# Designing an antibody Fv against an Enterobacteriaceae stress response protein

Target, a stress response protein from Enterobacteriaceae: MQKKMTVDFANTMHDGASVSLRGNLISHKGEDRYVFRDKSGEINVVIPAAVFDGREVQPDQMINISGSLDKKSAPAVVRVTHLQK

Starting Fv, numbered sequentially along each chain: VH: DVQLQESGPSLVKPSQTLSLTCSVTGDSITRHINSWIRKFPGNRLEYMGYVFYPGSTKYNPSLKSRISITRDTSKNQYYLDLNSVTTEDTATYYCANNPLLYWGQGTLVTVSA VL: DIVLTQSPATLSVTPGNSVSLSCRASQSIERLLHWYQQKSHESPRLLIKFASKLLSGIPSRFSGSGSGTDFTLSINSVETEDFGMYFCQQDDNGRVTFGGGTKLEIK

A model of the two together, with the target as the first chain:
């Protein structure tokens, strides 16, 4: 089981790295793009509608997300495959 | 490029409702947390609350019975209503977003009989 | 609620000298602490996010440090444009609070 890491640490990892984060969604950039934040920093995330699975997430709700880091374009994004409240 | 501008009355009588508008240009208000903050005489800042997608709100508990923050996404505006004001509500009111990156210039509201 | 205590309340400095401003949180907020500057008749300006991350366009003479409960804003070689109010702010779980501020004034 992968332990939770900070956003700041995730930003230092290589392209394709598996990441597991806990924090809040603080911006909706349109479609499936969001800004995710924890107590260390912010990172862009892509969360498909299917991953939300009909759930609504408020900015003050802590969520766990996991997926893969994509650094092929700037800025880097986490492509989220799992979301748990 | 993102700009916020507060508008509304500068003088409100006690017991009335203080109503302010924040007009936003350069980005859609649906993308970010949209906040109201006030600064009292003496430089104390107080976060009042926010509205965010899809219209969810969170208010400072000290204000929760008196405050309402709403929005009109078609006008790219959001609003503050503060009910039953007293002279202690005299302050400079700011709107801000993303969540506190871009700020309006502030508007002084005086509550006086 | 998380209380942020800033000290000193007023700091007098001659331009060219360096200063440090303190912000102490009543409980750990890790690095979730932000610093603002507010000059007279202006809106607050965000200087530093997450204790130490300097925003684009902010002069490099500004820096931040700390985590947990004790945080410092440092200004190396203060310039005349730096005088004004400085506030720390935290937003853990959407419960935003500000410190009481430090006034930086010319000595």
């Amino acid at each position: 089981m992968q332990k939770k890491m900070t956003v700041d640490f995730a930003n230092t990892m290589h392209d394709g790295a598996s990441v597991s984060l806990r924090g809040n969604l603080i911006s909706h950039k349109g479609e499936d793009r969001y800004v995710f934040r924890d107590k260390s920093g912010e990172i862009n995330v892509v969360i498909p509608a299917a991953v939300f699975d009909g759930r609504e997430v408020q900015p003050d709700q802590m969520i766990n997300i996991s997926g893969s880091l994509d650094k092929k374009s700037a800025p880097a994004v986490v492509r989220v495959t799992h979301l748990q409240k | 490029d993102v700009q916020l501008q507060e508008s509304g009355p500068s003088l409100v009588k006690p017991s009335q409702t203080l109503s302010l508008t924040c007009s936003v240009t350069g980005d859609s208000i649906t993308r970010h947390i949209n906040s109201w903050i006030r600064k009292f005489p003496g430089n104390r800042l107080e976060y009042m609350g926010y509205v965010f997608y899809p219209g969810s709100t969170k208010y400072n508990p000290s204000l929760k019975s008196r405050i309402s923050i709403t929005r009109d996404t078609s006008k790219n505006q959001y609003y503050l209503d503060l009910n039953s004001v007293t002279t202690e509500d005299t302050a400079t009111y700011y709107c801000a977003n993303n969540p506190l990156l871009y700020w309006g210039q502030g508007t002084l509201v005086t509550v006086s009989a | 609620d998380i209380v942020l205590t800033q000290s000193p309340a007023t700091l007098s400095v001659t331009p060219g000298n360096s200063v440090s401003l303190s912000c102490r949180a009543s409980q750990s907020i890790e690095r979730l602490l932000h610093w603002y500057q507010q000059k007279s008749h202006e809106s607050p300006r965000l200087l530093i996010k997450f204790a130490s991350k300097l925003l684009s366009g902010i002069p490099s003479r500004f820096s931040g440090s700390g985590s947990g409960t004790d945080f410092t804003l440092s200004i190396n070689s203060v310039e005349t444009e730096d005088f004004g109010m400085y506030f720390c702010q935290q937003d853990d779980n959407g419960r935003v609070t500000f410190g009481g501020g430090t006034k930086l004034e010319i000595k």

All structures and outcomes here were computed, and none was tested experimentally.

## Round 1: VL E30→P

Predicted affinity fell with VL E30→P. The CDR-L1 glutamate had rested against target K39, and with proline the Fv could not be placed reliably. Losing an acid beside that lysine, or constraining the loop, may have been responsible. The starting design remained the current lead.

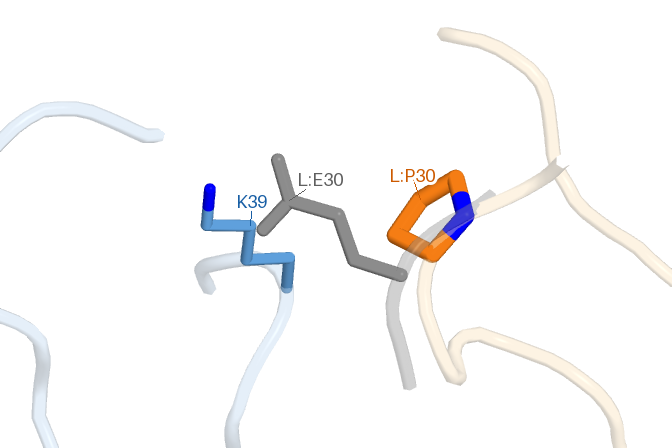
VL E30→P near target K39, with the old side chain gray, the new one orange and target residues blue. The close-ups each come from a single predicted structure, whose polar contacts are dashed; the description keeps to bonds found in a majority of the models.

## Round 2: VL L32→I/F50→K

VL L32→I/F50→K made a far poorer predicted binder and was discarded. VL L32 in CDR-L1 had contacted target R37 and formed a backbone hydrogen bond with K39, while VL F50 in CDR-L2 had covered R37 and K39 through E42. The variant's binding position was uncertain. Exchanging a broad ring for a positive charge near basic residues could have hurt, but neither replacement was tested alone.

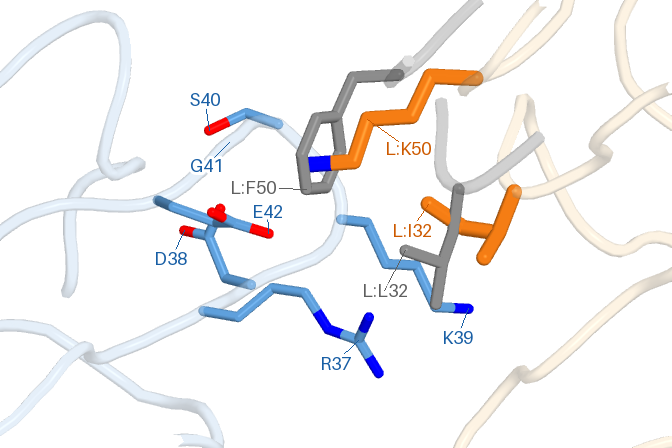
VL L32→I/F50→K beside target R37 through E42.

## Round 3: VL D91→R

Computed binding went down sharply with VL D91→R, which was dropped. This CDR-L3 aspartate had held target R37 through a salt bridge and a hydrogen bond involving the backbone. No dependable complex emerged with arginine, plausibly because a long, positive side chain now faced another.

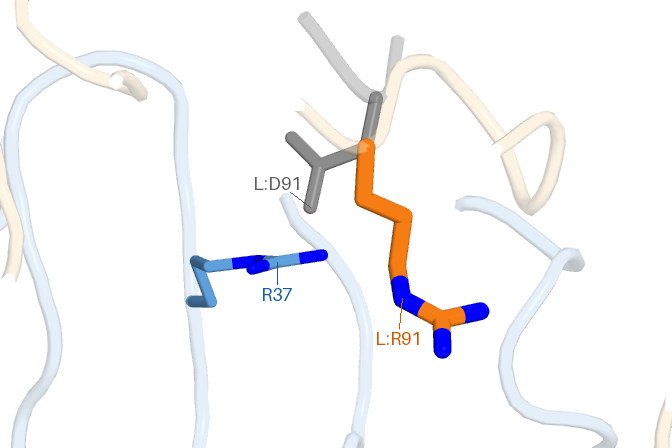
VL D91→R with target R37.

## Round 4: VL F50→W/D91→G

With VL F50→W/D91→G, predicted binding was much weaker, so the starting design stayed. Tryptophan enlarged the ring lying over target R37 and K39 through E42, and glycine removed the acid paired with R37. The resulting arrangement was too uncertain to interpret, and either replacement could have caused the loss.

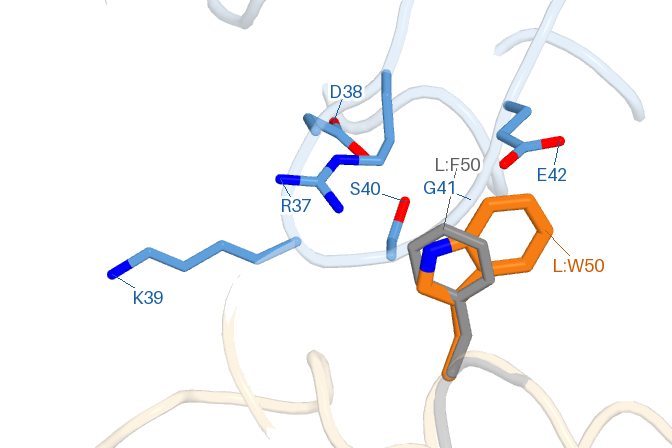
VL F50→W near target R37 through E42, with the variant laid onto the earlier design's pose.

## Round 5: VH P99→A

VH P99→A left predicted affinity about the same and was not kept. The CDR-H3 proline had no consistent target partner, and alanine only grazed target I26. VH F52 lost contact with target I26 and S27, and VL L32 with R37, at no evident cost.

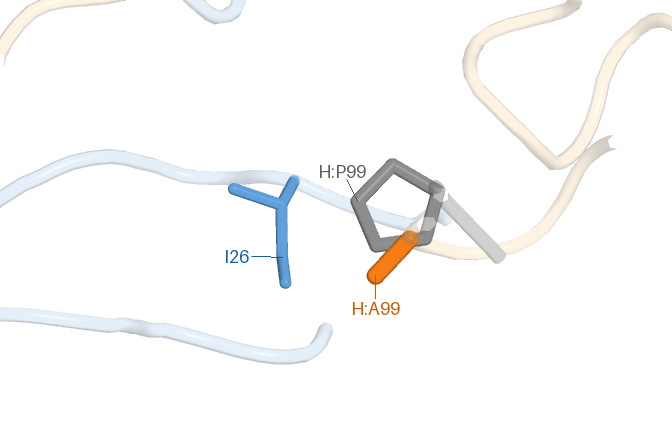
VH P99→A near target I26.

## Round 6: VH P54→T/P99→A

Predicted affinity rose greatly with VH P54→T/P99→A, and this variant became the current lead. In CDR-H2, VH P54 had only brushed target E56, whereas threonine, whose hydroxyl can donate or accept a hydrogen bond, bonded to Q58 and nestled against it. Its neighbor VH Y53 gained contact with target I26 and a hydrogen bond to the L25 backbone, although VH I33 and VH Y50 left P59.

VH A99 made no lasting contact. Since that replacement had been neutral alone, the threonine probably drove the gain.

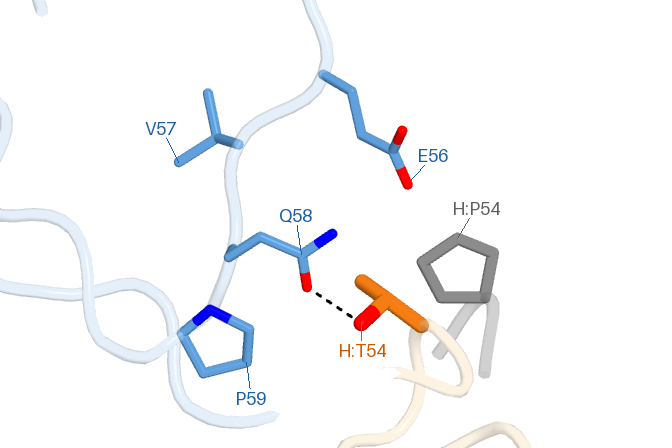
VH P54→T beside target E56, V57, Q58 and P59.

## Round 7: VL L32→R

VL L32→R was a poorer predicted binder than the current lead and was set aside. Leucine had touched target K39; arginine kept that contact, reached R37 and hydrogen-bonded to N24. However, VH Y53 lost its bond to the target L25 backbone. Extra bulk and positive charge beside R37 and K39 may have outweighed the new contacts.

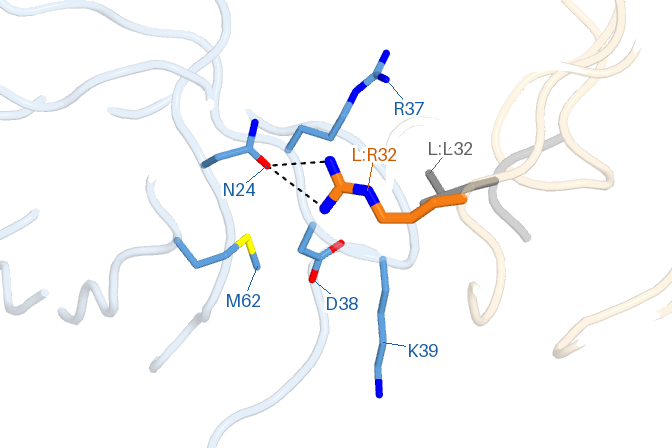
VL L32→R among target N24, R37, K39 and M62.

## Round 8: VL D91→H

Computed binding went down with VL D91→H, leaving the current lead unchanged. Histidine lay against target R37 and hydrogen-bonded to it, but the aspartate's salt bridge was gone. A new salt bridge between VL R31 and target D8 did not compensate. As with the earlier replacements here, the result suggested that a small acid suited R37 best.

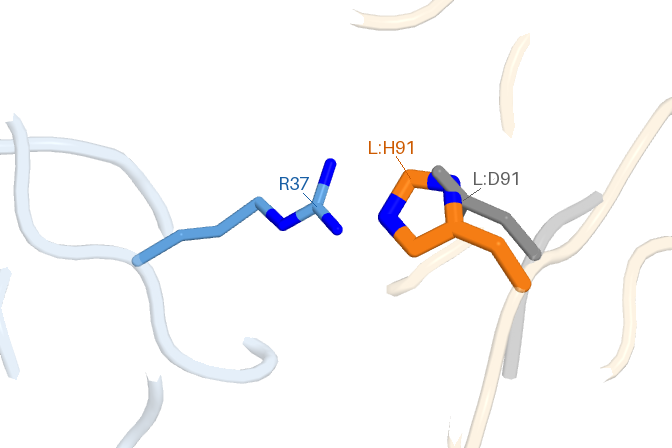
VL D91→H with target R37.

## Round 9: VL R31→P

Predicted binding was far weaker after VL R31→P, which was rejected. The CDR-L1 arginine had only skimmed target D8 and K39, and proline still skimmed K39, so local contacts explained little. Farther away, VH R31 and VH Y53 lost hydrogen bonds to the backbone of target K29 and L25, respectively, hinting that the whole Fv had shifted.

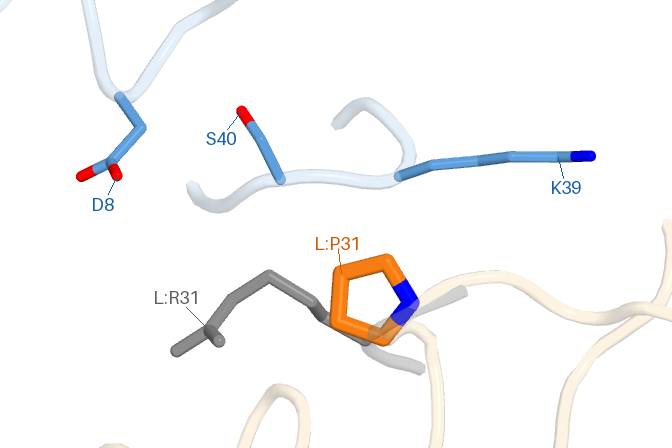
VL R31→P near target D8, K39 and S40.

## Round 10: VL R31→D

VL R31→D also lowered predicted affinity steeply and was not retained. Arginine's light contacts with target D8 and K39 gave way to an unreliable model of the complex. Aspartate might have repelled D8, but proline had been costly too, so the shared cause may have been losing a long, positive side chain near that acid.

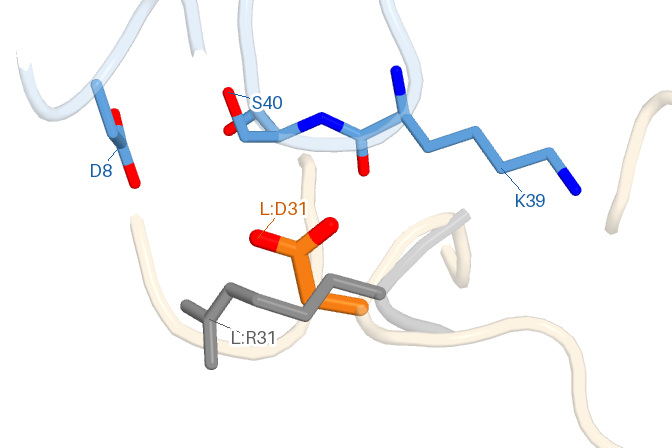
VL R31→D near target D8, K39 and S40, with the variant laid onto the earlier design's pose.

## Round 11: VH Y53→R

VH Y53→R weakened predicted binding, and the current lead stood. The CDR-H2 tyrosine had hydrogen-bonded to the target L25 backbone and lain across I26, S27, H28 and P59. Arginine found no stable partner, and VH T54 no longer rested against target Q58. This patch apparently preferred a flat ring with a hydroxyl to a flexible, charged chain.

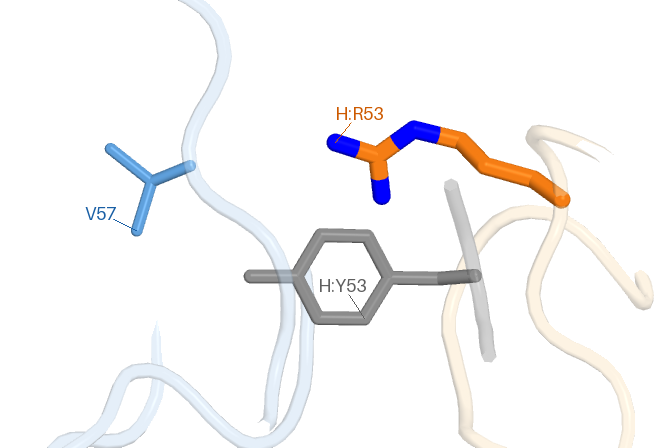
VH Y53→R near target V57, with the old binder laid onto the new pose.

## Round 12: VH S56→T

Computed binding held steady with VH S56→T, which was not carried forward. Both hydroxyl side chains hydrogen-bonded from CDR-H2 to target Q58, so the added methyl seemed to matter little. VL R31 gained a salt bridge to target D8 and contact with S40, without a clear benefit.

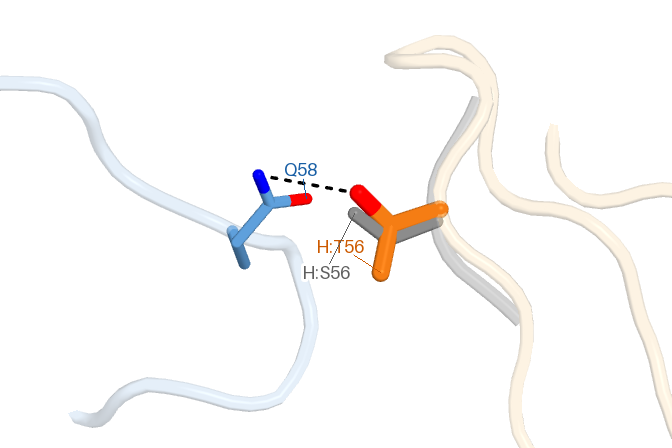
VH S56→T with target Q58.

## Round 13: VL L32→A

Computed binding went up with VL L32→A, giving a new current lead. Alanine preserved leucine's contact with target K39 and added a backbone-to-backbone hydrogen bond to it, as did neighboring VL R31. Both bonds had been present in the starting design. VL H34 also gained a hydrogen bond to target R37. A small side chain probably let CDR-L1 settle closer, consistent with the losses in the arginine and isoleucine variants.

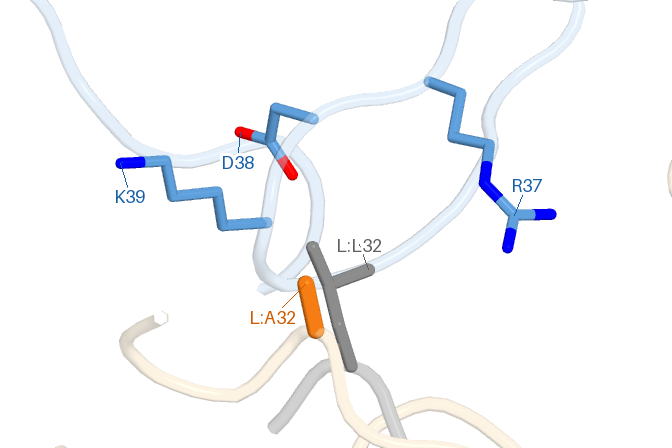
VL L32→A beside target R37, D38 and K39.

## Round 14: VH F52→S

VH F52→S produced a better predicted binder, which took over as the current lead. The CDR-H2 phenylalanine had touched target I26, Q58 and P59, while serine touched only P59. Other residues closed in: VH Y53 against target L25, VH S56 against Q58 and VL N93 against M62. Removing the ring may have given them room. The gain came even though target R37 lost its bonds to VL H34 and VL D91, so that salt bridge appeared dispensable in this arrangement.

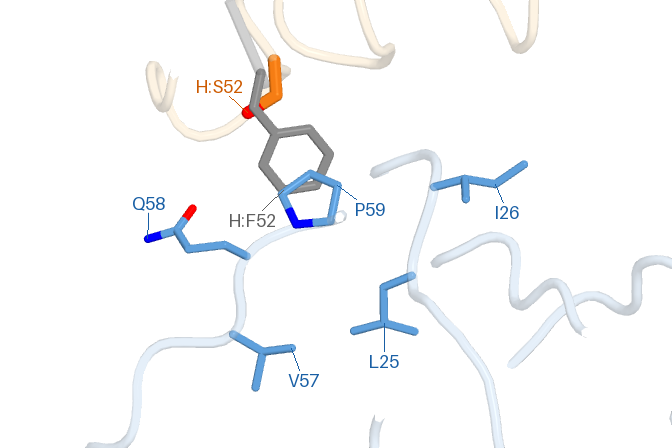
VH F52→S among target L25, I26, Q58 and P59.

## Round 15: VL K53→R

Predicted affinity was essentially unchanged by VL K53→R, so the lysine stayed. From CDR-L2 it had formed a salt bridge with target D8 and a hydrogen bond to the S40 backbone. Arginine kept the charge but only brushed D8, S40, G41 and E42; the contacts did not explain why this cost so little.

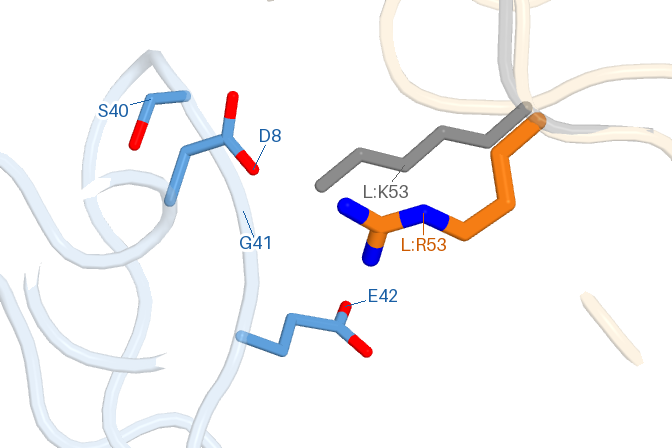
VL K53→R near target D8, S40, G41 and E42.

## The final design

The best design came from round 14 and carried VH F52→S/P54→T/P99→A and VL L32→A. Its predicted binding was far stronger than the starting design's, and its interface was modelled with confidence.

Final sequence: VH: DVQLQESGPSLVKPSQTLSLTCSVTGDSITRHINSWIRKFPGNRLEYMGYVSYTGSTKYNPSLKSRISITRDTSKNQYYLDLNSVTTEDTATYYCANNALLYWGQGTLVTVSA VL: DIVLTQSPATLSVTPGNSVSLSCRASQSIERALHWYQQKSHESPRLLIKFASKLLSGIPSRFSGSGSGTDFTLSINSVETEDFGMYFCQQDDNGRVTFGGGTKLEIK

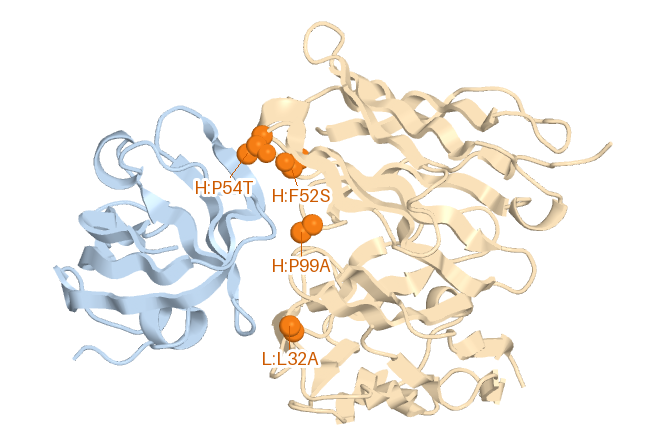
The whole final complex, with the target pale blue, the binder pale orange and side chains that differ from the start as orange spheres.

## What this target wants

On the VH side, the predictions favored a tyrosine at VH 53 across target L25 through H28 and P59, small hydroxyl side chains at VH 54 and VH 56 for Q58, and serine over phenylalanine at VH 52. VH R31, VH H32, VH I33 and VH K58 engaged target H28, S27, I26 and D60, respectively, but were never varied.

On the VL side, they favored alanine at VL 32 and arginine at VL 31, with both backbones bonded to target K39. Acids at VL 30, VL 91 and VL 92 complemented the basic R37 and K39, while VL K49 and a positive residue at VL 53 met the acidic E42 and D8. VL F50 covered this patch and seemed worth keeping, though it was only replaced in pairs.

The predictions argued against proline at VL 30 or VL 31, an acid at VL 31, histidine at VL 91, and arginine at VL 32, VL 91 or VH 53. Overall, they favored small side chains at VL 32 and VH 52 that appeared to let neighboring residues reach the target.